# Mutating a nanobody against a ribonuclease P protein

The target is the ribonuclease P protein component from Candidatus Nealsonbacteria.

Target sequence: MPKENRLSKEKDFERVFAGGKSFKEKKIVLKKAENNLDFSRFGFIVGKRVSLKAVERNRIKRKMRESAKTNNLKKGYDAVVIALPGIKEDEIENDMRMLFKKSRMFKNEENINSSN

Starting nanobody, numbered sequentially rather than by an antibody scheme: QVQLVESGGGLVQSGDSLRLSCTASGRKVSFLAMGWYRQAPGKRRELVADITALGYTRYADSVKGRFTISRDNTKDTVYLQMNSLKPEDTAVYYCNAEALLSLEEYWGKGTQVTVSS

In silico complex, binder last:
């Protein structure tokens, strides 16, 4: 994921967390809010309640980040993606796809179909 | 930087109820995952219940259906309602918090709960 598409400042996370709209798929939650930029930014959170092992948390975070293919996603949003306890690593890619569908984060159907 | 203060412990009879409170200072509860652990004499500290910053809850199997965790973000407080108490619930109960981004962890000093048969 390009650096410009990464949400990193604490106050930006807090803004999305306090005012963003929430969506859930199994053990993954997405909150999103408009950002008034020409691109979207993503932050990924995997807490110790998901795993006490940093290696496992980092692997889960990487899988979530890799599933966020910004080419296919709308511009102008900040999103925070949070893993819940009981998340299944082999399901992350599909669950993230369904989560982006539920949250209307995919570009319109016309753009997707035209890439056929 | 975050202080956690527990209250509400005490001595009760089997079948009674207690409500524990944990108040945080130094950071708003809305950006903390919080929970309750307990440690009985001679035993390891174990998770009782926790609640994410988003309000999703988790319970140990031994307390499901009897204990309820909740949060009041306006008072920076998390509660543990303990119903149908058993002698096996006798322990020191500790509040725990985890900061959302840094994952820094905080512990309270604990409050004693004693359940007599």

Every structure and binding outcome described here is a computational prediction, not a measurement.

Step 1. The mutation Y56T replaces a tyrosine in the nanobody's CDR2 that lies against K24, V29 and L84 of the target. It is predicted to weaken binding greatly relative to the parent, the best design so far, which here is the starting sequence. The mutant cannot be placed on the target with confidence. Threonine is probably too short to replace a ring that spans two aliphatic side chains and the hydrocarbon stem of a lysine. The parent keeps Y56.

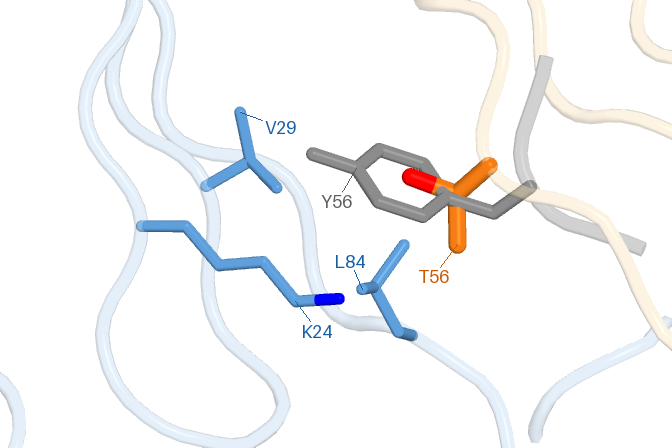
Y56T beside target K24, V29 and L84, with the old side chain in gray, the new one in orange and the target's residues in blue. Throughout, dashed lines are the polar contacts of just the one model drawn; a bond that most other predictions lack is treated as absent in the text.

Step 2. In CDR3, L100 touches the target's F17 and I45, and L100F makes it aromatic. Predicted binding is essentially unchanged. The phenylalanine keeps both contacts and reaches target F13, while nanobody Y37 gains a hydrogen bond to target R49. This hydrophobic patch seems to accept either side chain, and the added contacts bring no clear benefit, so the leucine stays.

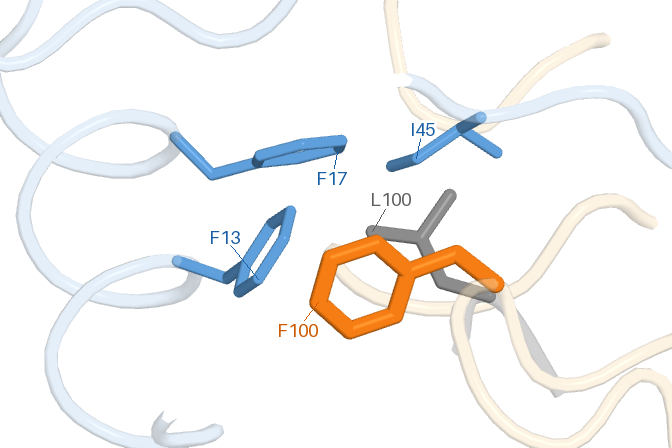
L100F with target residues F13, F17 and I45.

Step 3. F31L puts a smaller hydrophobic residue in CDR1, where the phenylalanine rests against E14 and F17 on a helix of the target. This mutation is predicted to strengthen binding. The leucine retains both neighbors and adds target E10 and F13. A branched, flexible side chain may settle among these helical residues more easily than a rigid ring does. The mutant becomes the parent.

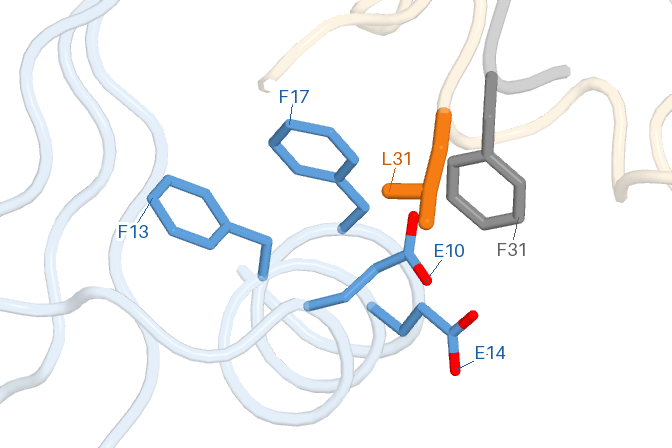
F31L with target residues E10, F13, E14 and F17.

Step 4. L54 of CDR2 sits among the target's F17, V29, K31 and I82, and L54K gives it a positive charge. A large weakening of binding is predicted, and no reliable bound arrangement emerges. The likely difficulty is that a mostly nonpolar site loses its nonpolar partner. Lysine would also have to shed water to enter it, and would bring its charge near that of target K31. The mutation is discarded.

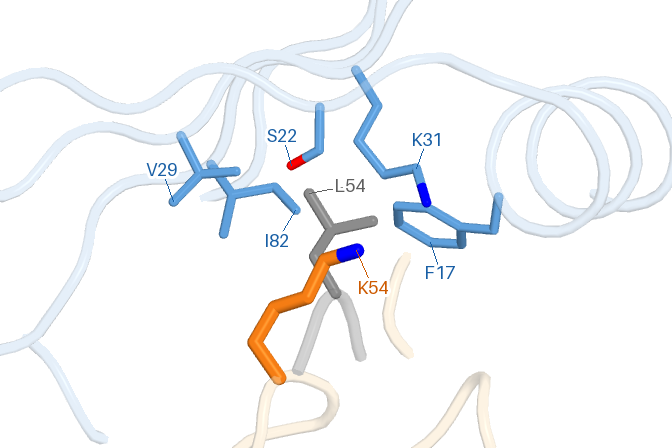
L54K with target residues F17, S22, V29, K31 and I82.

Step 5. L54S replaces the same leucine, with its contacts to target F17, V29, K31 and I82, by a small, uncharged polar residue. Binding is predicted to weaken, though less than with lysine. The serine only grazes those residues and target S22. Together, the two mutants suggest that removing hydrophobic bulk here is costly and that introducing a positive charge costs more. L54 remains.

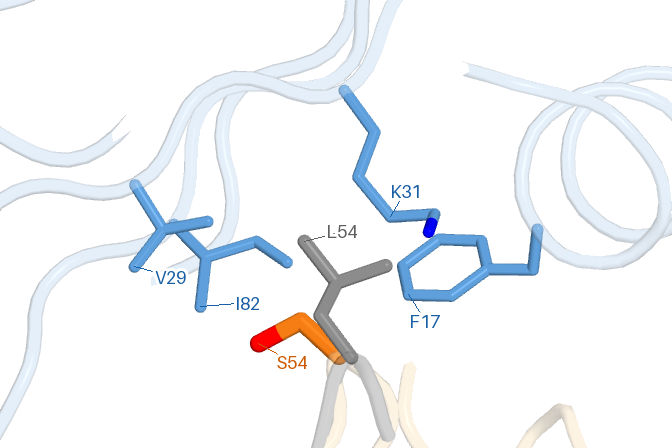
L54S with target residues F17, V29, K31 and I82.

Step 6. E98 in CDR3 lies along G47 and K48 in a target loop and forms a hydrogen bond with the backbone of K48. Shortening it through E98S is predicted to weaken binding severely. The serine makes no persistent contact with the target. Glutamate probably supplies both the reach needed to meet the backbone and a charge suited to a loop that carries K48 and R49. The parent retains E98.

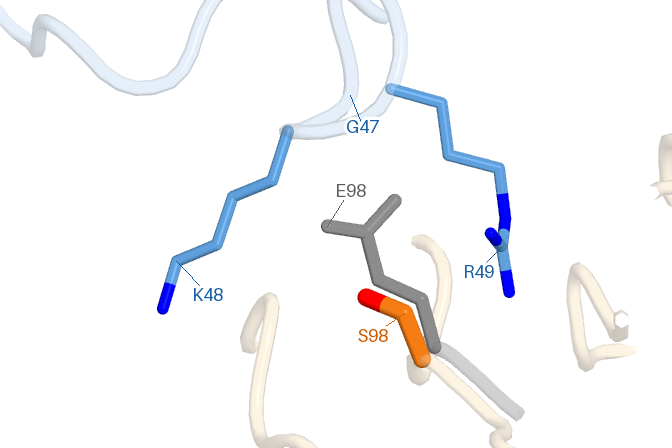
E98S with target residues G47, K48 and R49.

Step 7. L100W places the largest aromatic side chain at the CDR3 position where leucine meets target F17 and I45. The mutant is predicted to bind far more weakly than the parent. Tryptophan keeps these contacts and extends to target I82, but nanobody L31 loses target F13 and nanobody L103 loses target R57. Since phenylalanine is tolerated, the problem is probably size: the double ring may push neighboring parts of the interface apart. L100 is kept.

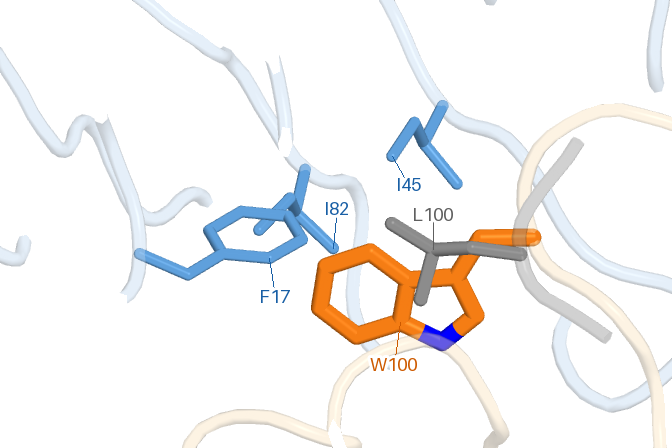
L100W with target residues F17, I45 and I82.

Step 8. N96 of CDR3 forms a hydrogen bond with the target's R49, and N96D exchanges its amide for a carboxylate of similar shape. The prediction is for about the same binding. The hydrogen bond becomes a salt bridge. One possible reason this gains nothing is that R49 already pairs with nanobody D50, so a further charge may only just repay the cost of leaving water. The mutation is not adopted.

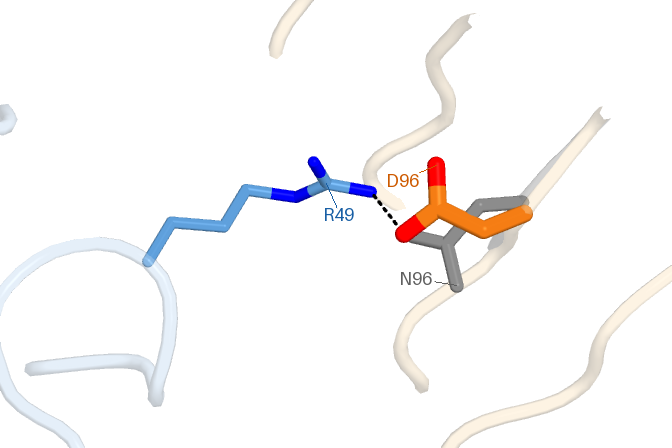
N96D with target residue R49.

Step 9. A33D introduces an acid in CDR1, at an alanine that only brushes target R49. It is predicted to weaken binding. The aspartate makes fuller contact with the arginine but forms no salt bridge, and nanobody L31 loses its contact with target F13. A carboxylate that enters an interface without pairing its charge is usually costly, which may be the case here. The alanine stays.

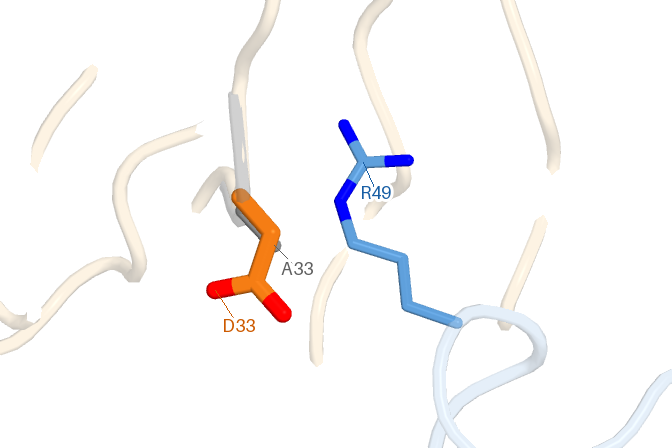
A33D with target residue R49.

Step 10. In CDR2, A53 touches the target's F17, and A53L enlarges it while keeping it nonpolar. Weaker binding is predicted. The leucine reaches target I82 as well as F17, but the contact between nanobody L31 and target F13 disappears. Nanobody L31, L54 and L100 already gather around F17, so there may be little room for more bulk. The parent is unchanged.

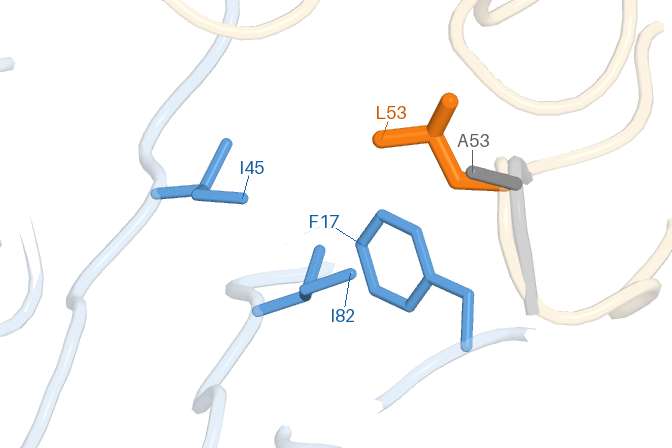
A53L with target residues F17, I45 and I82.

Step 11. L101Q makes a CDR3 residue polar where leucine lies against target E10 and F13. It is predicted to leave binding much as it is. The glutamine stays beside F13, gives up E10 and forms a hydrogen bond with the backbone of target S8. This mixed polar and nonpolar surface appears to allow one kind of contact to be traded for another. L101 is retained.

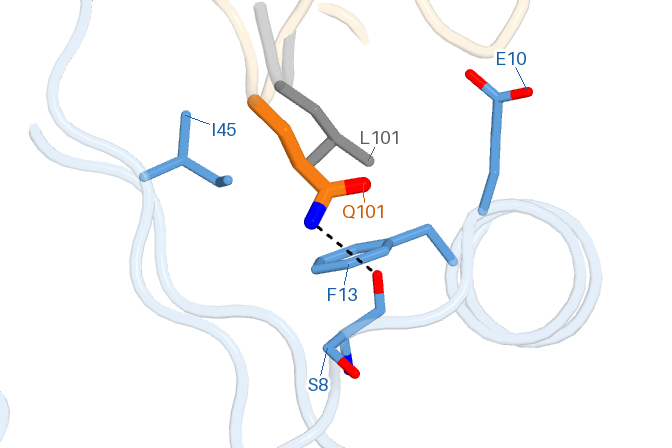
L101Q with target residues S8, E10, F13 and I45.

Step 12. T52 in CDR2 makes only a marginal contact with the target's L84. With T52I, which keeps the branch at the beta carbon but is larger and has no hydroxyl, binding is predicted to strengthen. The isoleucine fits against target R49, L84 and P85. Elsewhere, nanobody L101 gains target I45, L31 loses target F13, and D50 lies less closely against R49 while keeping its salt bridge. The gain probably comes from filling a nonpolar gap with a side chain of suitable shape. The new parent carries F31L and T52I.

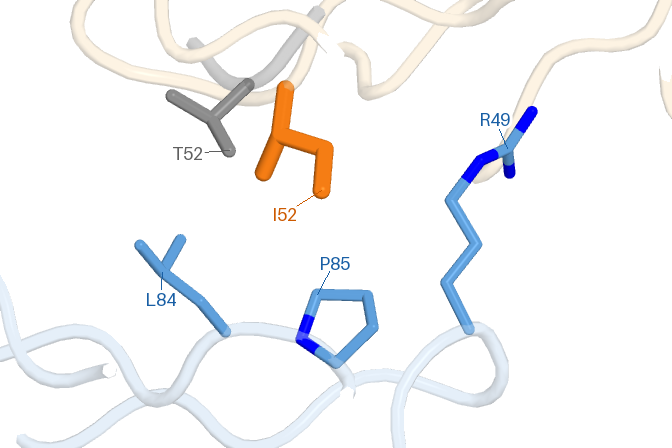
T52I with target residues R49, L84 and P85.

Step 13. D50N removes the charge from the CDR2 aspartate that forms a salt bridge with target R49. The mutation is predicted to weaken binding. The asparagine still touches R49 and forms a hydrogen bond with it. Nanobody I52 loses target P85, although nanobody L103 gains target K48 and nanobody R58 is no longer close to the like charge of R49. A neutral hydrogen bond seems an inadequate substitute for this ion pair, and D50 is kept.

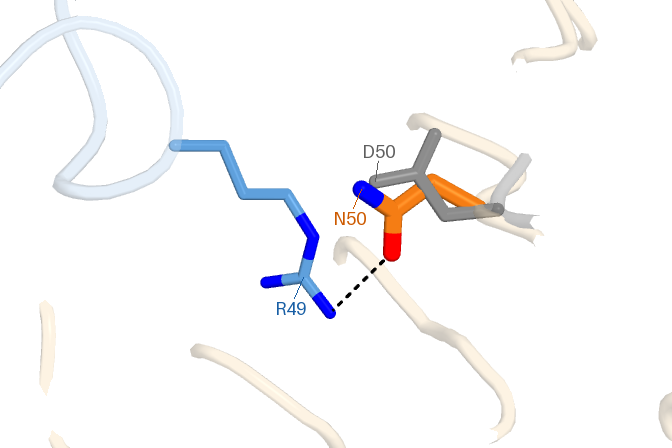
D50N with target residue R49.

Step 14. In the current parent, A33 of CDR1 rests against target R49, and A33E puts a longer acid there than the aspartate of step 9. The predicted result is a weakening of binding. Glutamate touches the arginine but, like aspartate, forms no salt bridge with it. The position seems poorly placed for an acid of either length, showing that nearness to an opposite charge does not ensure pairing. A33 remains.

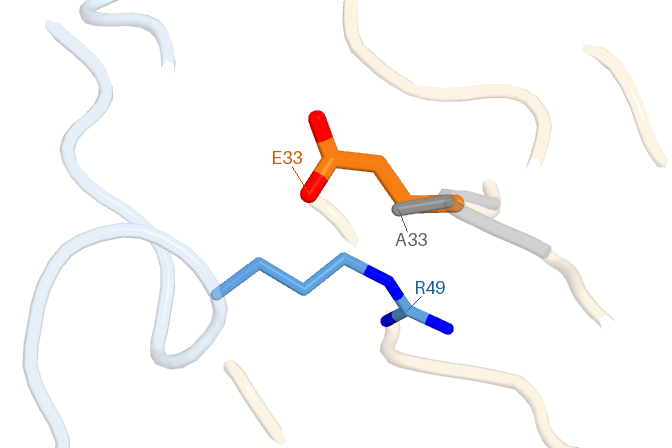
A33E with target residue R49.

Step 15. L31N swaps the CDR1 leucine, now touching target E10, E14 and F17, for a polar residue of similar size. Binding is predicted to weaken. Of the three contacts, asparagine keeps only F17. Nanobody L54 also loses target F17 and I82, and Y56 loses target K24, while D50 and A53 gain contact with target R49 and I82, respectively. Of the residues tried at position 31, leucine probably offers the best combination of nonpolar surface and fit, and it stays.

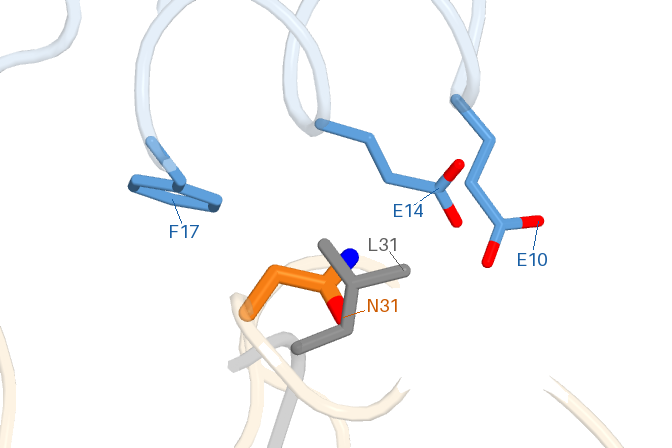
L31N with target residues E10, E14 and F17.

Step 16. L101R brings a positive charge to the CDR3 position where leucine now meets target E10, F13 and I45. No appreciable change in binding is predicted. The arginine keeps F13, forms a salt bridge with E10 and donates a hydrogen bond to the backbone of target S8. However, it does not touch I45, nanobody L31 loses E10, and target I82 contacts nanobody A53 instead of L54. The polar gains may simply offset the lost packing. The mutation is not carried forward.

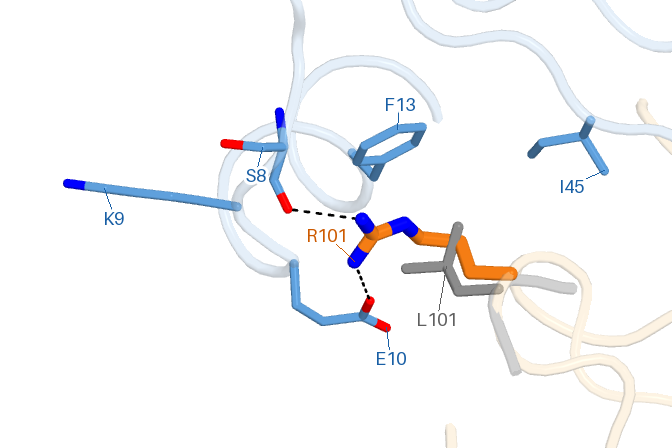
L101R with target residues S8, K9, E10, F13 and I45.

Step 17. G55 in CDR2 has no lasting contact with the target, and G55E gives it an acidic side chain. This is predicted to strengthen binding. The glutamate forms a hydrogen bond with target S22 and a salt bridge with target K31, and the backbone of nanobody A53 also bonds to that lysine. In CDR1, S30 gains target E14, while R27 loses its salt bridge to target E10 and L31 loses both E10 and E14. The new polar links to the target's strands apparently outweigh these losses along its helix. G55E joins F31L and T52I in the parent.

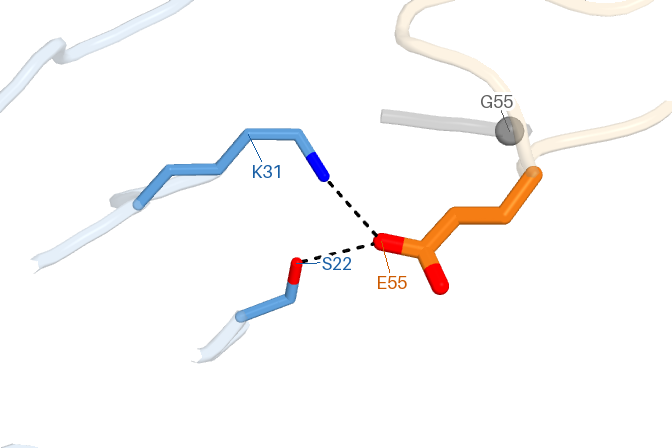
G55E with target residues S22 and K31.

Step 18. L101R is now made in the parent containing E55, where L101 touches target E10 and F13. In this background it is predicted to weaken binding. The arginine makes the same contacts with target S8, E10 and F13 as in step 16. Nanobody R27 regains its salt bridge to E10 and L31 touches target E14 and F17, but two contacts that arrived with G55E vanish: nanobody S30 with target E14, and the A53 backbone with target K31. The arginine's own contacts do not explain the difference; it may disturb the arrangement that E55 favors. L101 stays.

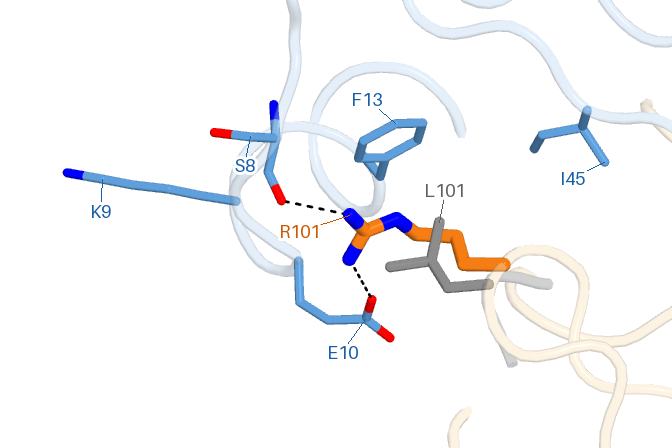
L101R with target residues S8, K9, E10, F13 and I45.

Step 19. I52L moves the branch point of the CDR2 side chain that fits against target R49, L84 and P85. The mutation is predicted to weaken binding sharply. The leucine keeps R49 and P85 but loses L84, and the nanobody shifts on the target. Its R27 and L31 regain contacts with the target's helix, while S30 loses target E14, A53 its hydrogen bond to target K31, and L54 target F17. Because the two isomers are similarly hydrophobic, shape is the likely cause. I52 is retained.

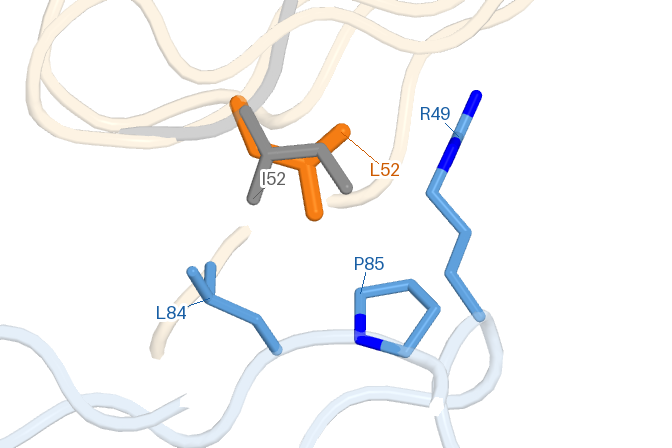
I52L with target residues R49, L84 and P85.

The best design overall is the parent from step 17, carrying F31L, T52I and G55E. It is predicted to bind much more strongly than the starting nanobody, and its interface is modelled with confidence.

Final sequence: QVQLVESGGGLVQSGDSLRLSCTASGRKVSLLAMGWYRQAPGKRRELVADIIALEYTRYADSVKGRFTISRDNTKDTVYLQMNSLKPEDTAVYYCNAEALLSLEEYWGKGTQVTVSS

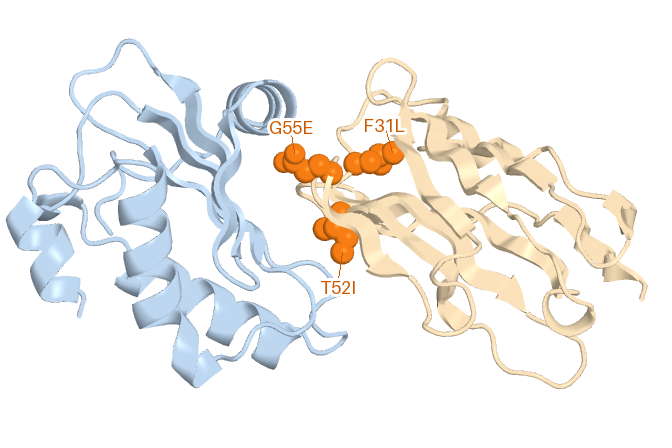
The whole final complex, with the target in pale blue, the nanobody in pale orange and the side chains that differ from the start as orange spheres.

For this target, the predictions favor hydrophobic side chains of carefully matched size and shape. On the nanobody, they favor isoleucine at 52 against target R49, L84 and P85, leucine at 54 against target F17, and tyrosine at 56 across target K24, V29 and L84. Leucine or phenylalanine suits position 100, facing target F17 and I45. Leucine is also preferred at 31, although its contacts with the helix do not persist in the final model.

The predictions also favor acids that can reach a definite partner: nanobody D50 for target R49, E98 for R49 and the backbone of target K48, and E55 for target S22 and K31. Position 96 accepts either asparagine or aspartate. Position 101 is fairly tolerant, but nothing tried there improves on leucine, and arginine is unfavorable once E55 is present.

The nanobody changes that the predictions advise against are an acid at 33, extra bulk at 53, tryptophan at 100, leucine at 52, a neutral amide at 50, polar replacements at 31 or 54, and short side chains at 56 or 98.